# Minibinder mutations against a DUF2390 domain-containing protein

The target is a DUF2390 domain-containing protein from Thioalkalivibrio sp.

Target sequence: MSPSPRPPDPEAFWSFAVAAWDRADVRDLLLRWQEQHGIDVIFLLFACWLPQALPPAHWTALESAATDWNTTVTRRIRALRRRVRTIDWPQGYEAALGLELASERIEATWLARATGTAEDPIRRPDLDQRIGCLFGQLPPAERTAFLAAIRPRP

Starting binder: NEFDRIRDLFWALFLAFRRELRRRRRRAGGDDAAEVDRKARILEEIGEEFKSIMADYERRMREMQ

This is the structural model for those sequences.
Amino acid sequence: MSPSPRPPDPEAFWSFAVAAWDRADVRDLLLRWQEQHGIDVIFLLFACWLPQALPPAHWTALESAATDWNTTVTRRIRALRRRVRTIDWPQGYEAALGLELASERIEATWLARATGTAEDPIRRPDLDQRIGCLFGQLPPAERTAFLAAIRPRP
Amino acid sequence: NEFDRIRDLFWALFLAFRRELRRRRRRAGGDDAAEVDRKARILEEIGEEFKSIMADYERRMREMQ
């Protein structure tokens, strides 16, 4: 009898996201995608990390809620942070950055909890297919290179 | 909880905006008064947008409950 499946751990996801961000080549690409394509980096990284299959309707619901959170909260905080830089207020900049990170962490936690327990936890996702479906606006060669960079190697 | 933490951060930053705005307006009579005033106006606009973000955040939190 297999162990009981567990819901995704938000702390494990956050650790993955931090590790990805610490790599300069990955960070630079993510920043470019955010700027040029409006990519929700937290949602993208969650889709890369999640080790279970979800039905398309479930992905649609997660994406819709993440987009709503991002457009009404996180992106606006980020824009505020950038404007604070133009007025030479270092303490305000650091506080706005902290608020931006906190809003991103709320999204990460919500995504993990809203995903729930997998019906078939041993099924491995096809990440190229998943990312291509969710982020079709990204150039295919860049998606392939990105996924090769963040995957663990045998 | 993290939601309460963000609410506290929102309020702390809003109060910091108001304090910094008052500080800059006291100094607007200096040698670079036009540039100080320009940055103070930007700071005021930031504070207004920040209040709007706070309102949307609180509405979203109620909906998530």
């Amino acid at each position: 009898m297999s162990p009981s499946p567990r819901p995704p751990d938000p702390e494990a996801f956050w650790s993955f996201a931090v590790a990805a961000w610490d790599r300069a080549d990955v960070r630079d690409l993510l920043l470019r995608w955010q700027e040029q394509h409006g990519i929700d980096v937290i949602f993208l990284l969650f889709a890369c990390w999640l080790p279970q299959a979800l039905p398309p309707a479930h992905w649609t619901a997660l994406e819709s809620a993440a987009t709503d959170w991002n457009t009404t909260v996180t992106r606006r905080i980020r824009a505020l942070r950038r404007r604070v830089r133009t007025i030479d207020w270092p303490q305000g900049y650091e506080a706005a950055l902290g608020l931006e990170l906190a809003s991103e962490r709320i999204e990460a936690t919500w995504l993990a909890r809203a995903t729930g327990t997998a019906e078939d936890p041993i099924r491995r996702p096809d990440l190229d297919q998943r990312i291509g479906c969710l982020f079709g606006q990204l150039p295919p060669a860049e998606r392939t290179a990105f996924l090769a960079a963040i995957r663990p190697r045998p | 909880n993290e939601f309460d933490r963000i609410r506290d951060l929102f309020w702390a930053l809003f109060l910091a905006f108001r304090r910094e705005l008052r500080r800059r307006r006291r100094r607007a009579g200096g040698d670079d008064a036009a540039e100080v005033d320009r940055k103070a106006r930007i700071l005021e606009e930031i504070g207004e947008e920040f209040k709007s973000i706070m309102a949307d955040y609180e509405r979203r939190m109620r909906e998530m409950q």

All structures and binding effects here are computed and would need checking by experiment.

Mutant 1. When L9F+I42D+F50Q+D56S is applied to the starting binder, our first template, contact with the target should weaken. Binder Gln50 still meets target Leu80 but loses Leu99, and binder Asp42 only grazes target Ile87, where isoleucine packed. Binder Ser56 trades a salt bridge to target Arg76 for a hydrogen bond, while binder Phe9 keeps target Leu99. Polar groups facing hydrophobic side chains are a plausible cost.

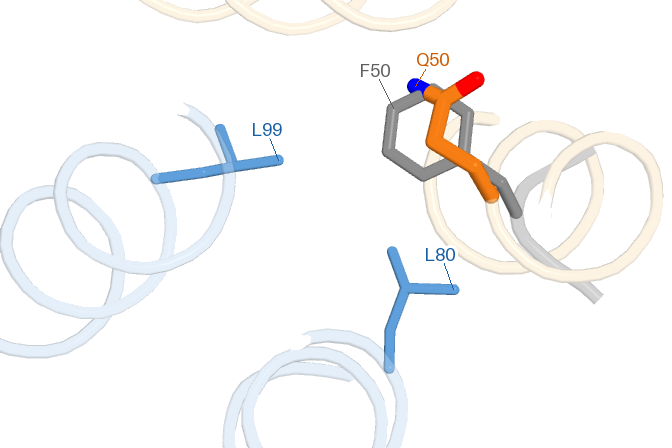
F50Q beside target Leu80 and Leu99, with the old side chain gray, the new one orange and target residues blue. The close-ups each come from a single predicted structure, whose polar contacts are dashed; some don't hold up in repeat predictions, and the text doesn't count them.

Mutant 2. Here R24I+K39Y+I46Q sharply lowers predicted binding. The variant cannot be placed reliably, so only the old contacts offer clues. Binder Arg24 hydrogen-bonds to the backbone of target Ile87 and Asp88, which an isoleucine side chain cannot do. Binder Lys39 lies against target Ile87, and binder Ile46 against target Leu80, Arg83 and Val84, a largely nonpolar patch that may suit glutamine poorly.

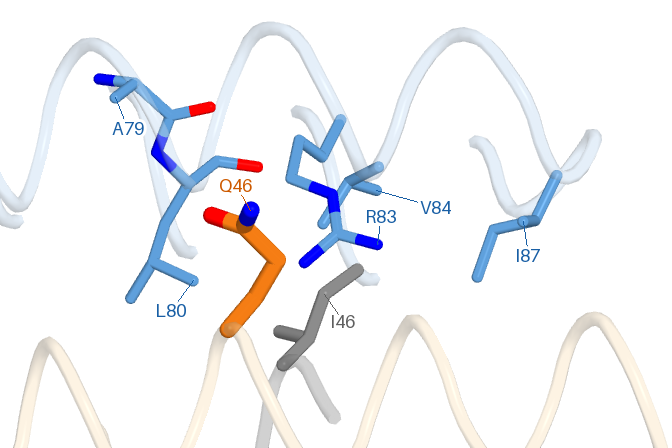
I46Q laid onto the earlier design's pose, with target Leu80, Arg83, Val84 and Ile87.

Mutant 3. The E2F+A16M+I42W variant may well bind far less tightly than the template. Yet each larger side chain reaches further across the target: Phe2 adds Arg105, Met16 adds Gln91 and Ala95, and Trp42 adds Arg83. Binder Lys39 does lose target Ile87, but the contacts do not explain so large a drop.

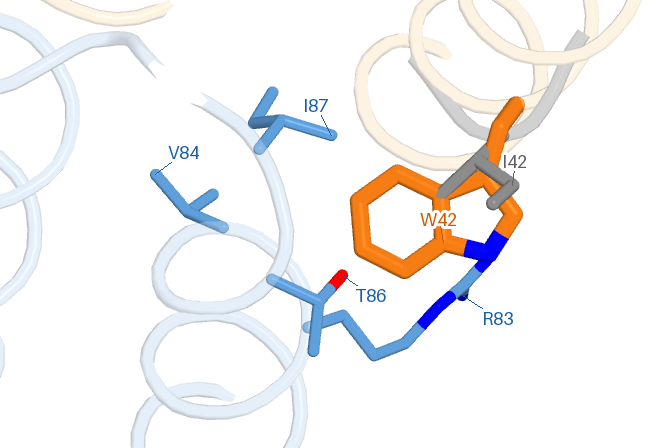
I42W with target Arg83, Val84, Thr86 and Ile87.

Mutant 4. With A16L+E49A+D56N+R60E, predicted binding stays about the same, and the template is retained. The binder gives up salt bridges from Glu49 and Asp56 to target Arg76, and from Arg60 to target Asp68. Meanwhile, binder Glu60 packs against target Trp69, Thr72 and Val73, and binder Leu16 adds target Gln91. Either these bridges contribute little, as is common near solvent, or the new packing offsets their loss.

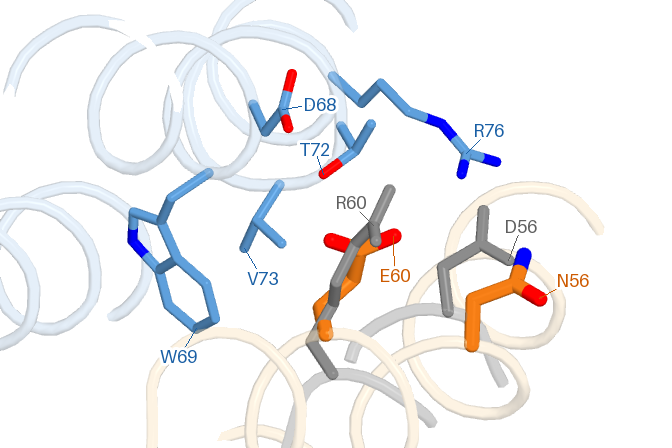
R60E and D56N with target Asp68, Trp69, Thr72, Val73 and Arg76.

Mutant 5. I6Y+L43Y+I46E lowers computed binding. In helix 1, binder Tyr6 extends its contacts from target Ala102 and Ile106 to Leu99 and Ser103. In helix 2, however, binder Tyr43 loses leucine's hold on target Ile87 and Trp89, and binder Glu46 leaves target Leu80 and Val84, forming a salt bridge with Arg83. The new ion pair probably cannot repay the lost hydrophobic packing.

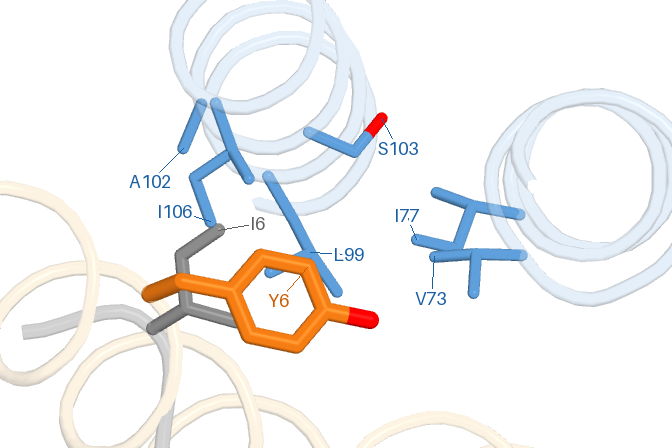
I6Y with target Leu99, Ala102, Ser103, Ile106 and their neighbors.

Mutant 6. The E2M+I6F variant is predicted to bind more tightly than the template, and replaces it. Binder Phe6 keeps isoleucine's contacts with target Ala102 and Ile106 and also reaches Ile77, Leu99 and Ser103. Binder Met2 keeps target Ile106 and adds Arg105. Fuller nonpolar coverage of this surface likely helps, though the two mutations cannot be credited separately.

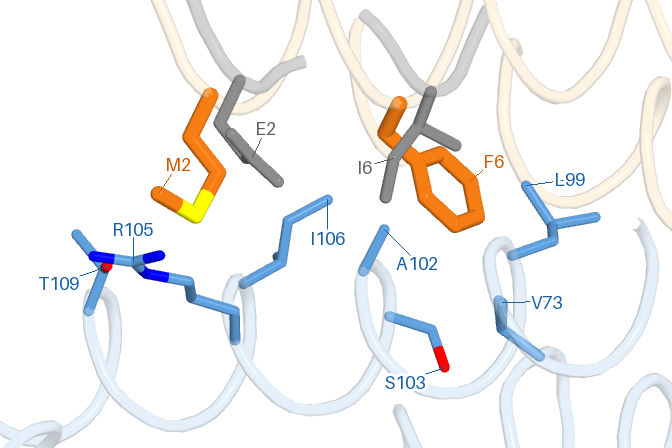
I6F and E2M with target Leu99, Ala102, Ser103, Arg105 and Ile106.

Mutant 7. When F3Y+F50V+R60M is applied, contact with the target should strengthen, and all three mutations enter the template. Binder Met60 replaces arginine's salt bridge to target Asp68 with packing against Asp68, Trp69 and Thr72; its flexible, nonpolar chain may suit the tryptophan ring. Binder Phe6 also gains target Trp69. Binder Tyr3 stays on target Ile106, while the smaller binder Val50 keeps target Leu80 but loses Leu99.

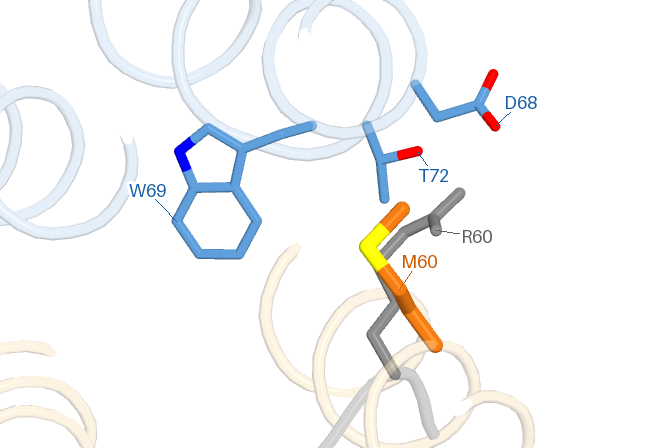
R60M with target Asp68, Trp69 and Thr72.

Mutant 8. Here L9V+E49D+M60N greatly lowers predicted binding. Binder Asn60 keeps target Trp69 and hydrogen-bonds to Thr72, but packs less widely than methionine. Binder Asp49 leaves target Arg76 and Leu80 to pair with Arg83. Binder Val9 keeps target Leu99, though nearby binder Phe6 loses target Trp69 and Ile77. Reduced packing may be responsible, since mutant 4 tolerated both a polar residue 60 and the loss of salt bridges to Arg76.

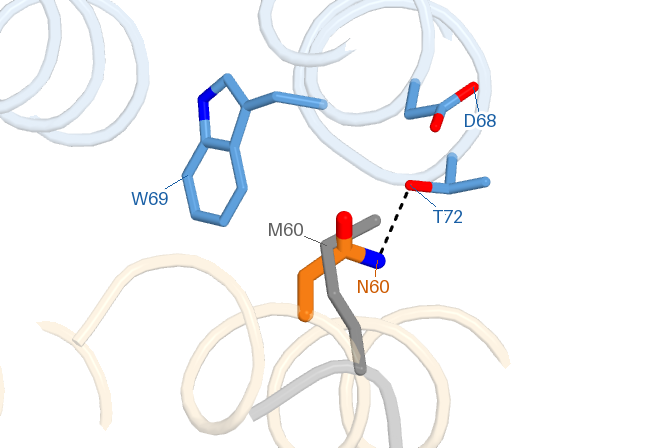
M60N with target Asp68, Trp69 and Thr72.

Mutant 9. The Y3F+F6I variant may well bind about as tightly as the template, which stays in place. Binder Phe3 meets target Ile106 as tyrosine did. Binder Ile6 retains target Leu99, Ala102, Ser103 and Ile106 but no longer reaches Trp69, Val73 or Ile77. In this background, neither the hydroxyl at position 3 nor the ring at position 6 appears essential.

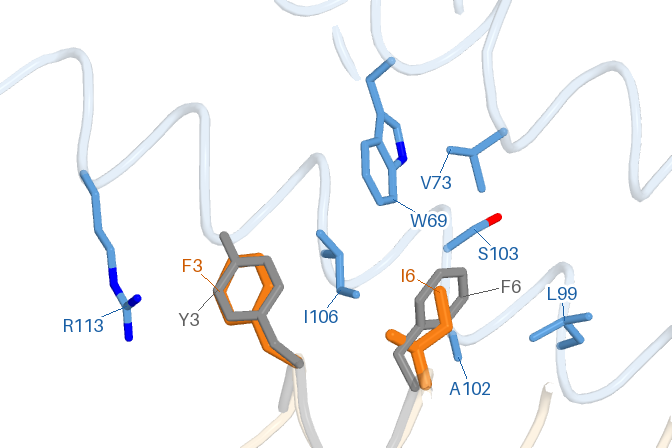
F6I and Y3F with target Trp69, Val73, Leu99, Ala102, Ser103 and Ile106.

Mutant 10. With E20M+R24S+I46F, contact with the target should weaken substantially. Binder Ser24 loses arginine's hydrogen bonds to the backbone of target Ile87 and Asp88. Binder Phe46 keeps target Leu80 and Val84 but swaps Arg83 for Trp89, which binder Met20 also touches, as glutamate did. The missing hydrogen bonds or the bulkier shape at position 46 could be responsible; as in mutant 2, both positions change together.

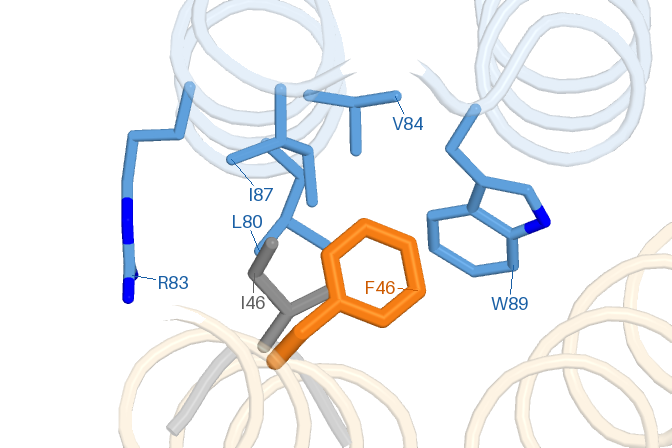
I46F with target Leu80, Arg83, Val84, Ile87 and Trp89.

Mutant 11. K39F+E45F+S52W+I53W markedly lowers modelled binding. Binder Phe45 and Trp52 make no lasting contact, giving up a salt bridge to target Arg83 and a hydrogen bond to target Arg76, respectively. Binder Asp56 also loses its bridge to Arg76. Binder Trp53 meets target Arg76 and Ile77 as isoleucine did, and binder Phe39 spreads from target Ile87 to Leu80, Arg83 and Val84. So many large rings may disturb how helix 2 sits.

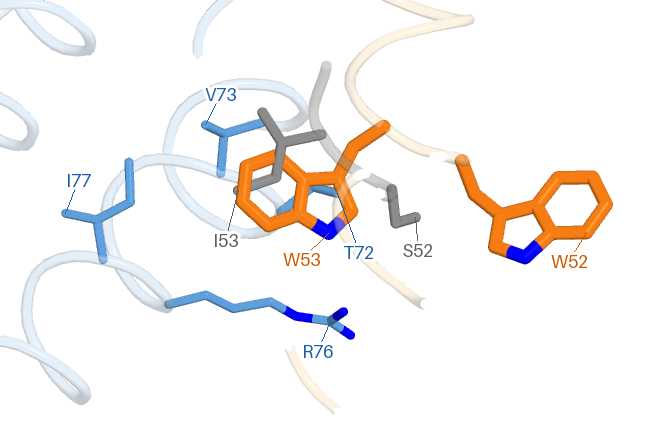
I53W and S52W with target Thr72, Val73, Arg76 and Ile77, the old binder laid onto the new pose.

Mutant 12. The R24M+E45D+I53R variant is expected to bind far less tightly than the template. The binder shifts, and its Arg53 leaves target Arg76 and Ile77 for Asp68, Thr72 and Val73, perhaps because a positive charge fits poorly beside Arg76. Binder Met24 touches target Ile87 without the former backbone hydrogen bonds, and the shorter binder Asp45 loses target Arg83. Binder Lys39 and Ile42 also come off Ile87.

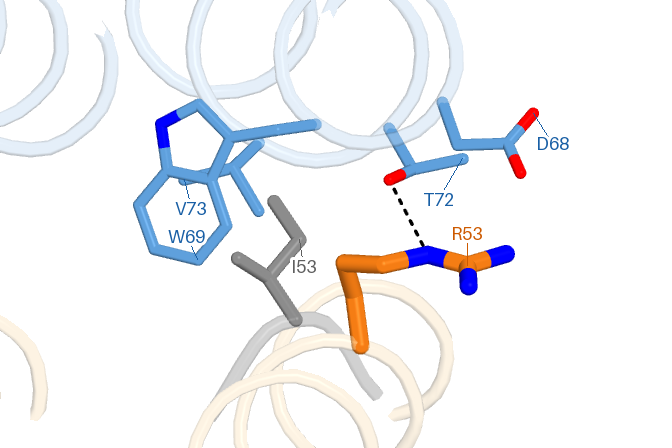
I53R with target Asp68, Trp69, Thr72 and Val73, the old binder laid onto the new pose.

Mutant 13. When Y3F+F17K+E44D+V50F is applied, contact with the target should strengthen, and this becomes the template. The pose shifts: binder Phe3, whose predecessor touched only target Ile106, now also meets Val73, Ile77, Leu99, Ala102 and Ser103. Binder Phe6 gains target Gly98, binder Phe10 gains target Leu80, and binder Phe50 contacts target Leu99 where valine met Leu80. Binder Lys17 rests on target Trp89, which phenylalanine only brushed, while position 44 stays off the interface. Y3F brought no such shift in mutant 9, so the gain probably depends on the combination.

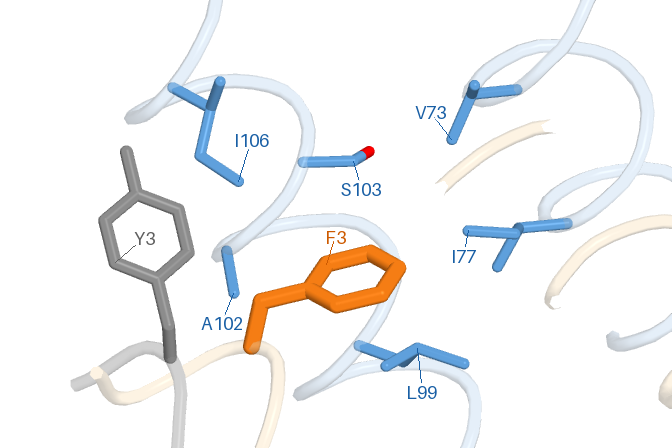
Y3F with target Val73, Ile77, Leu99, Ala102, Ser103 and Ile106, the old binder laid onto the new pose.

Mutant 14. Here K39W+E45V+Q65Y keeps predicted binding roughly steady and is not carried forward. Binder Trp39 adds target Asp88 to lysine's contact with Ile87, binder Val45 packs against target Arg83 in place of a salt bridge, and the binder's terminal residue 65 stays uninvolved. This suggests that neither an aromatic at 39 nor the lost Arg83 bridge alone accounts for mutant 11.

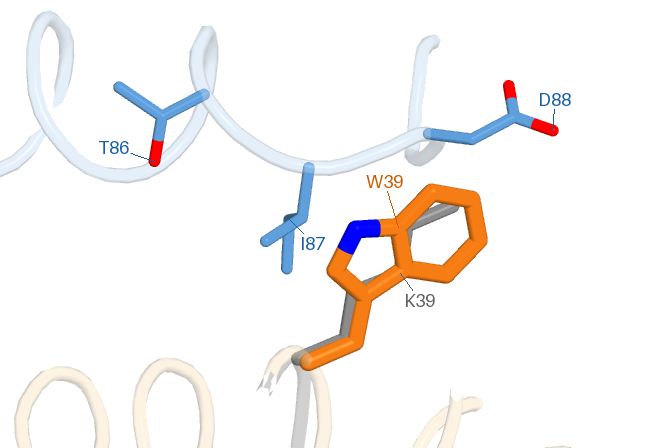
K39W with target Thr86, Ile87 and Asp88.

Mutant 15. The M2E+F6I+I42T+M54I variant may well bind about as tightly as the template, so nothing is adopted. Binder Ile6 matches phenylalanine's contacts with target Ala95, Gly98 and Leu99, and binder Thr42 keeps target Ile87. Binder position 2 only skims target Ala102 either way, and Ile54 drops a marginal contact with target Leu99. Preserving the main packing at 6 and 42 probably explains the tolerance.

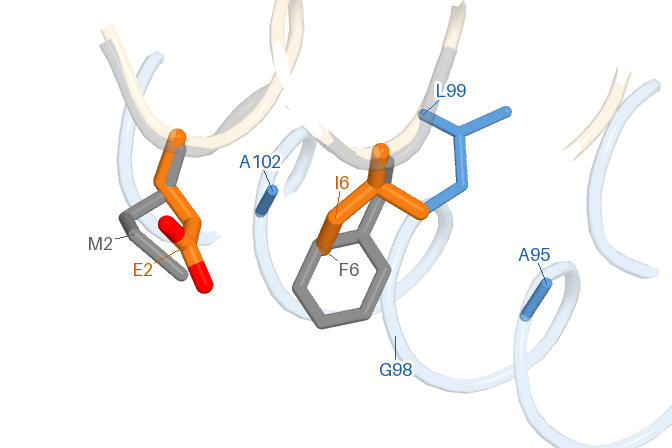
F6I and M2E with target Ala95, Gly98, Leu99 and Ala102.

Mutant 16. With F3A+F6Y+Y57L, predicted binding persists about unchanged, and the template stands. Binder Ala3 gives up nearly all of phenylalanine's broad contact, only grazing target Leu99, Ala102 and Ile106. Binder Tyr6 keeps target Ala95, Gly98 and Leu99, and binder Leu57 adds target Val73 to Trp69. Together with new contacts from binder Ile53 and Met54, this may compensate, but Phe3 seems less essential than its many contacts suggest.

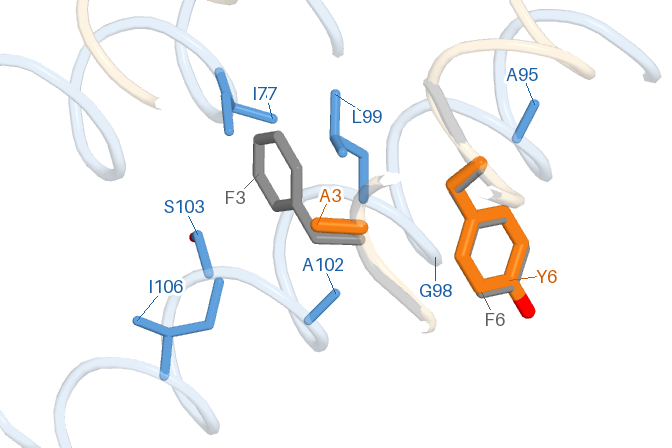
F3A and F6Y with target Ile77, Ala95, Gly98, Leu99, Ala102, Ser103 and Ile106.

The best design is mutant 13, which has a confidently modelled interface and is predicted to bind far better than the start. It carries E2M+I6F+F17K+E44D+R60M, with positions 3 and 50 back at phenylalanine.

Final binder: NMFDRFRDLFWALFLAKRRELRRRRRRAGGDDAAEVDRKARILDEIGEEFKSIMADYERMMREMQ

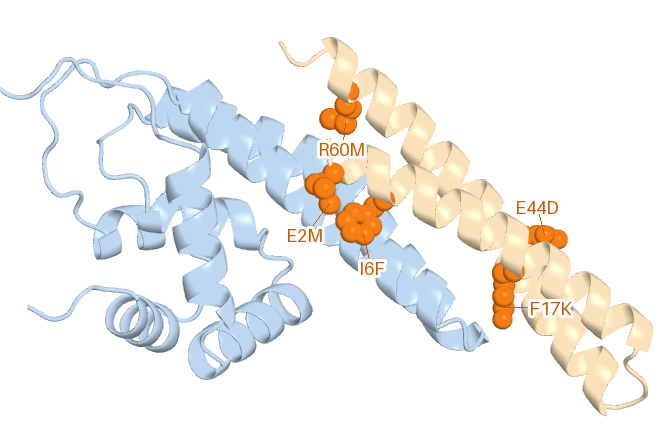
The final complex, with the target pale blue, the binder pale orange and side chains that differ from the start as orange spheres.

The predictions favor broad hydrophobic packing from both binder helices. In helix 1, phenylalanines at 3, 6 and 10 cover the target from Val73, Ile77 and Leu80 across to Ala95, Leu99 and Ile106, with some latitude at 3 and 6. In helix 2, they favor aliphatic Leu43, Ile46 and Ile53 along target Ile77, Leu80, Val84, Ile87 and Trp89, a nonpolar residue 50, and Met60 beside target Trp69. The binder's salt bridges to target Arg76 and Arg83 appear more negotiable.

Although no mutant isolates a single change, the predictions argue against polar or aromatic replacements for binder Ile46, tyrosine at 43, tryptophan or arginine at 53, aspartate or tryptophan at 42, and crowding helix 2 with large rings. They also favor keeping binder Arg24: every mutant replacing it fares much worse, though it makes no steady target contact in the final pose.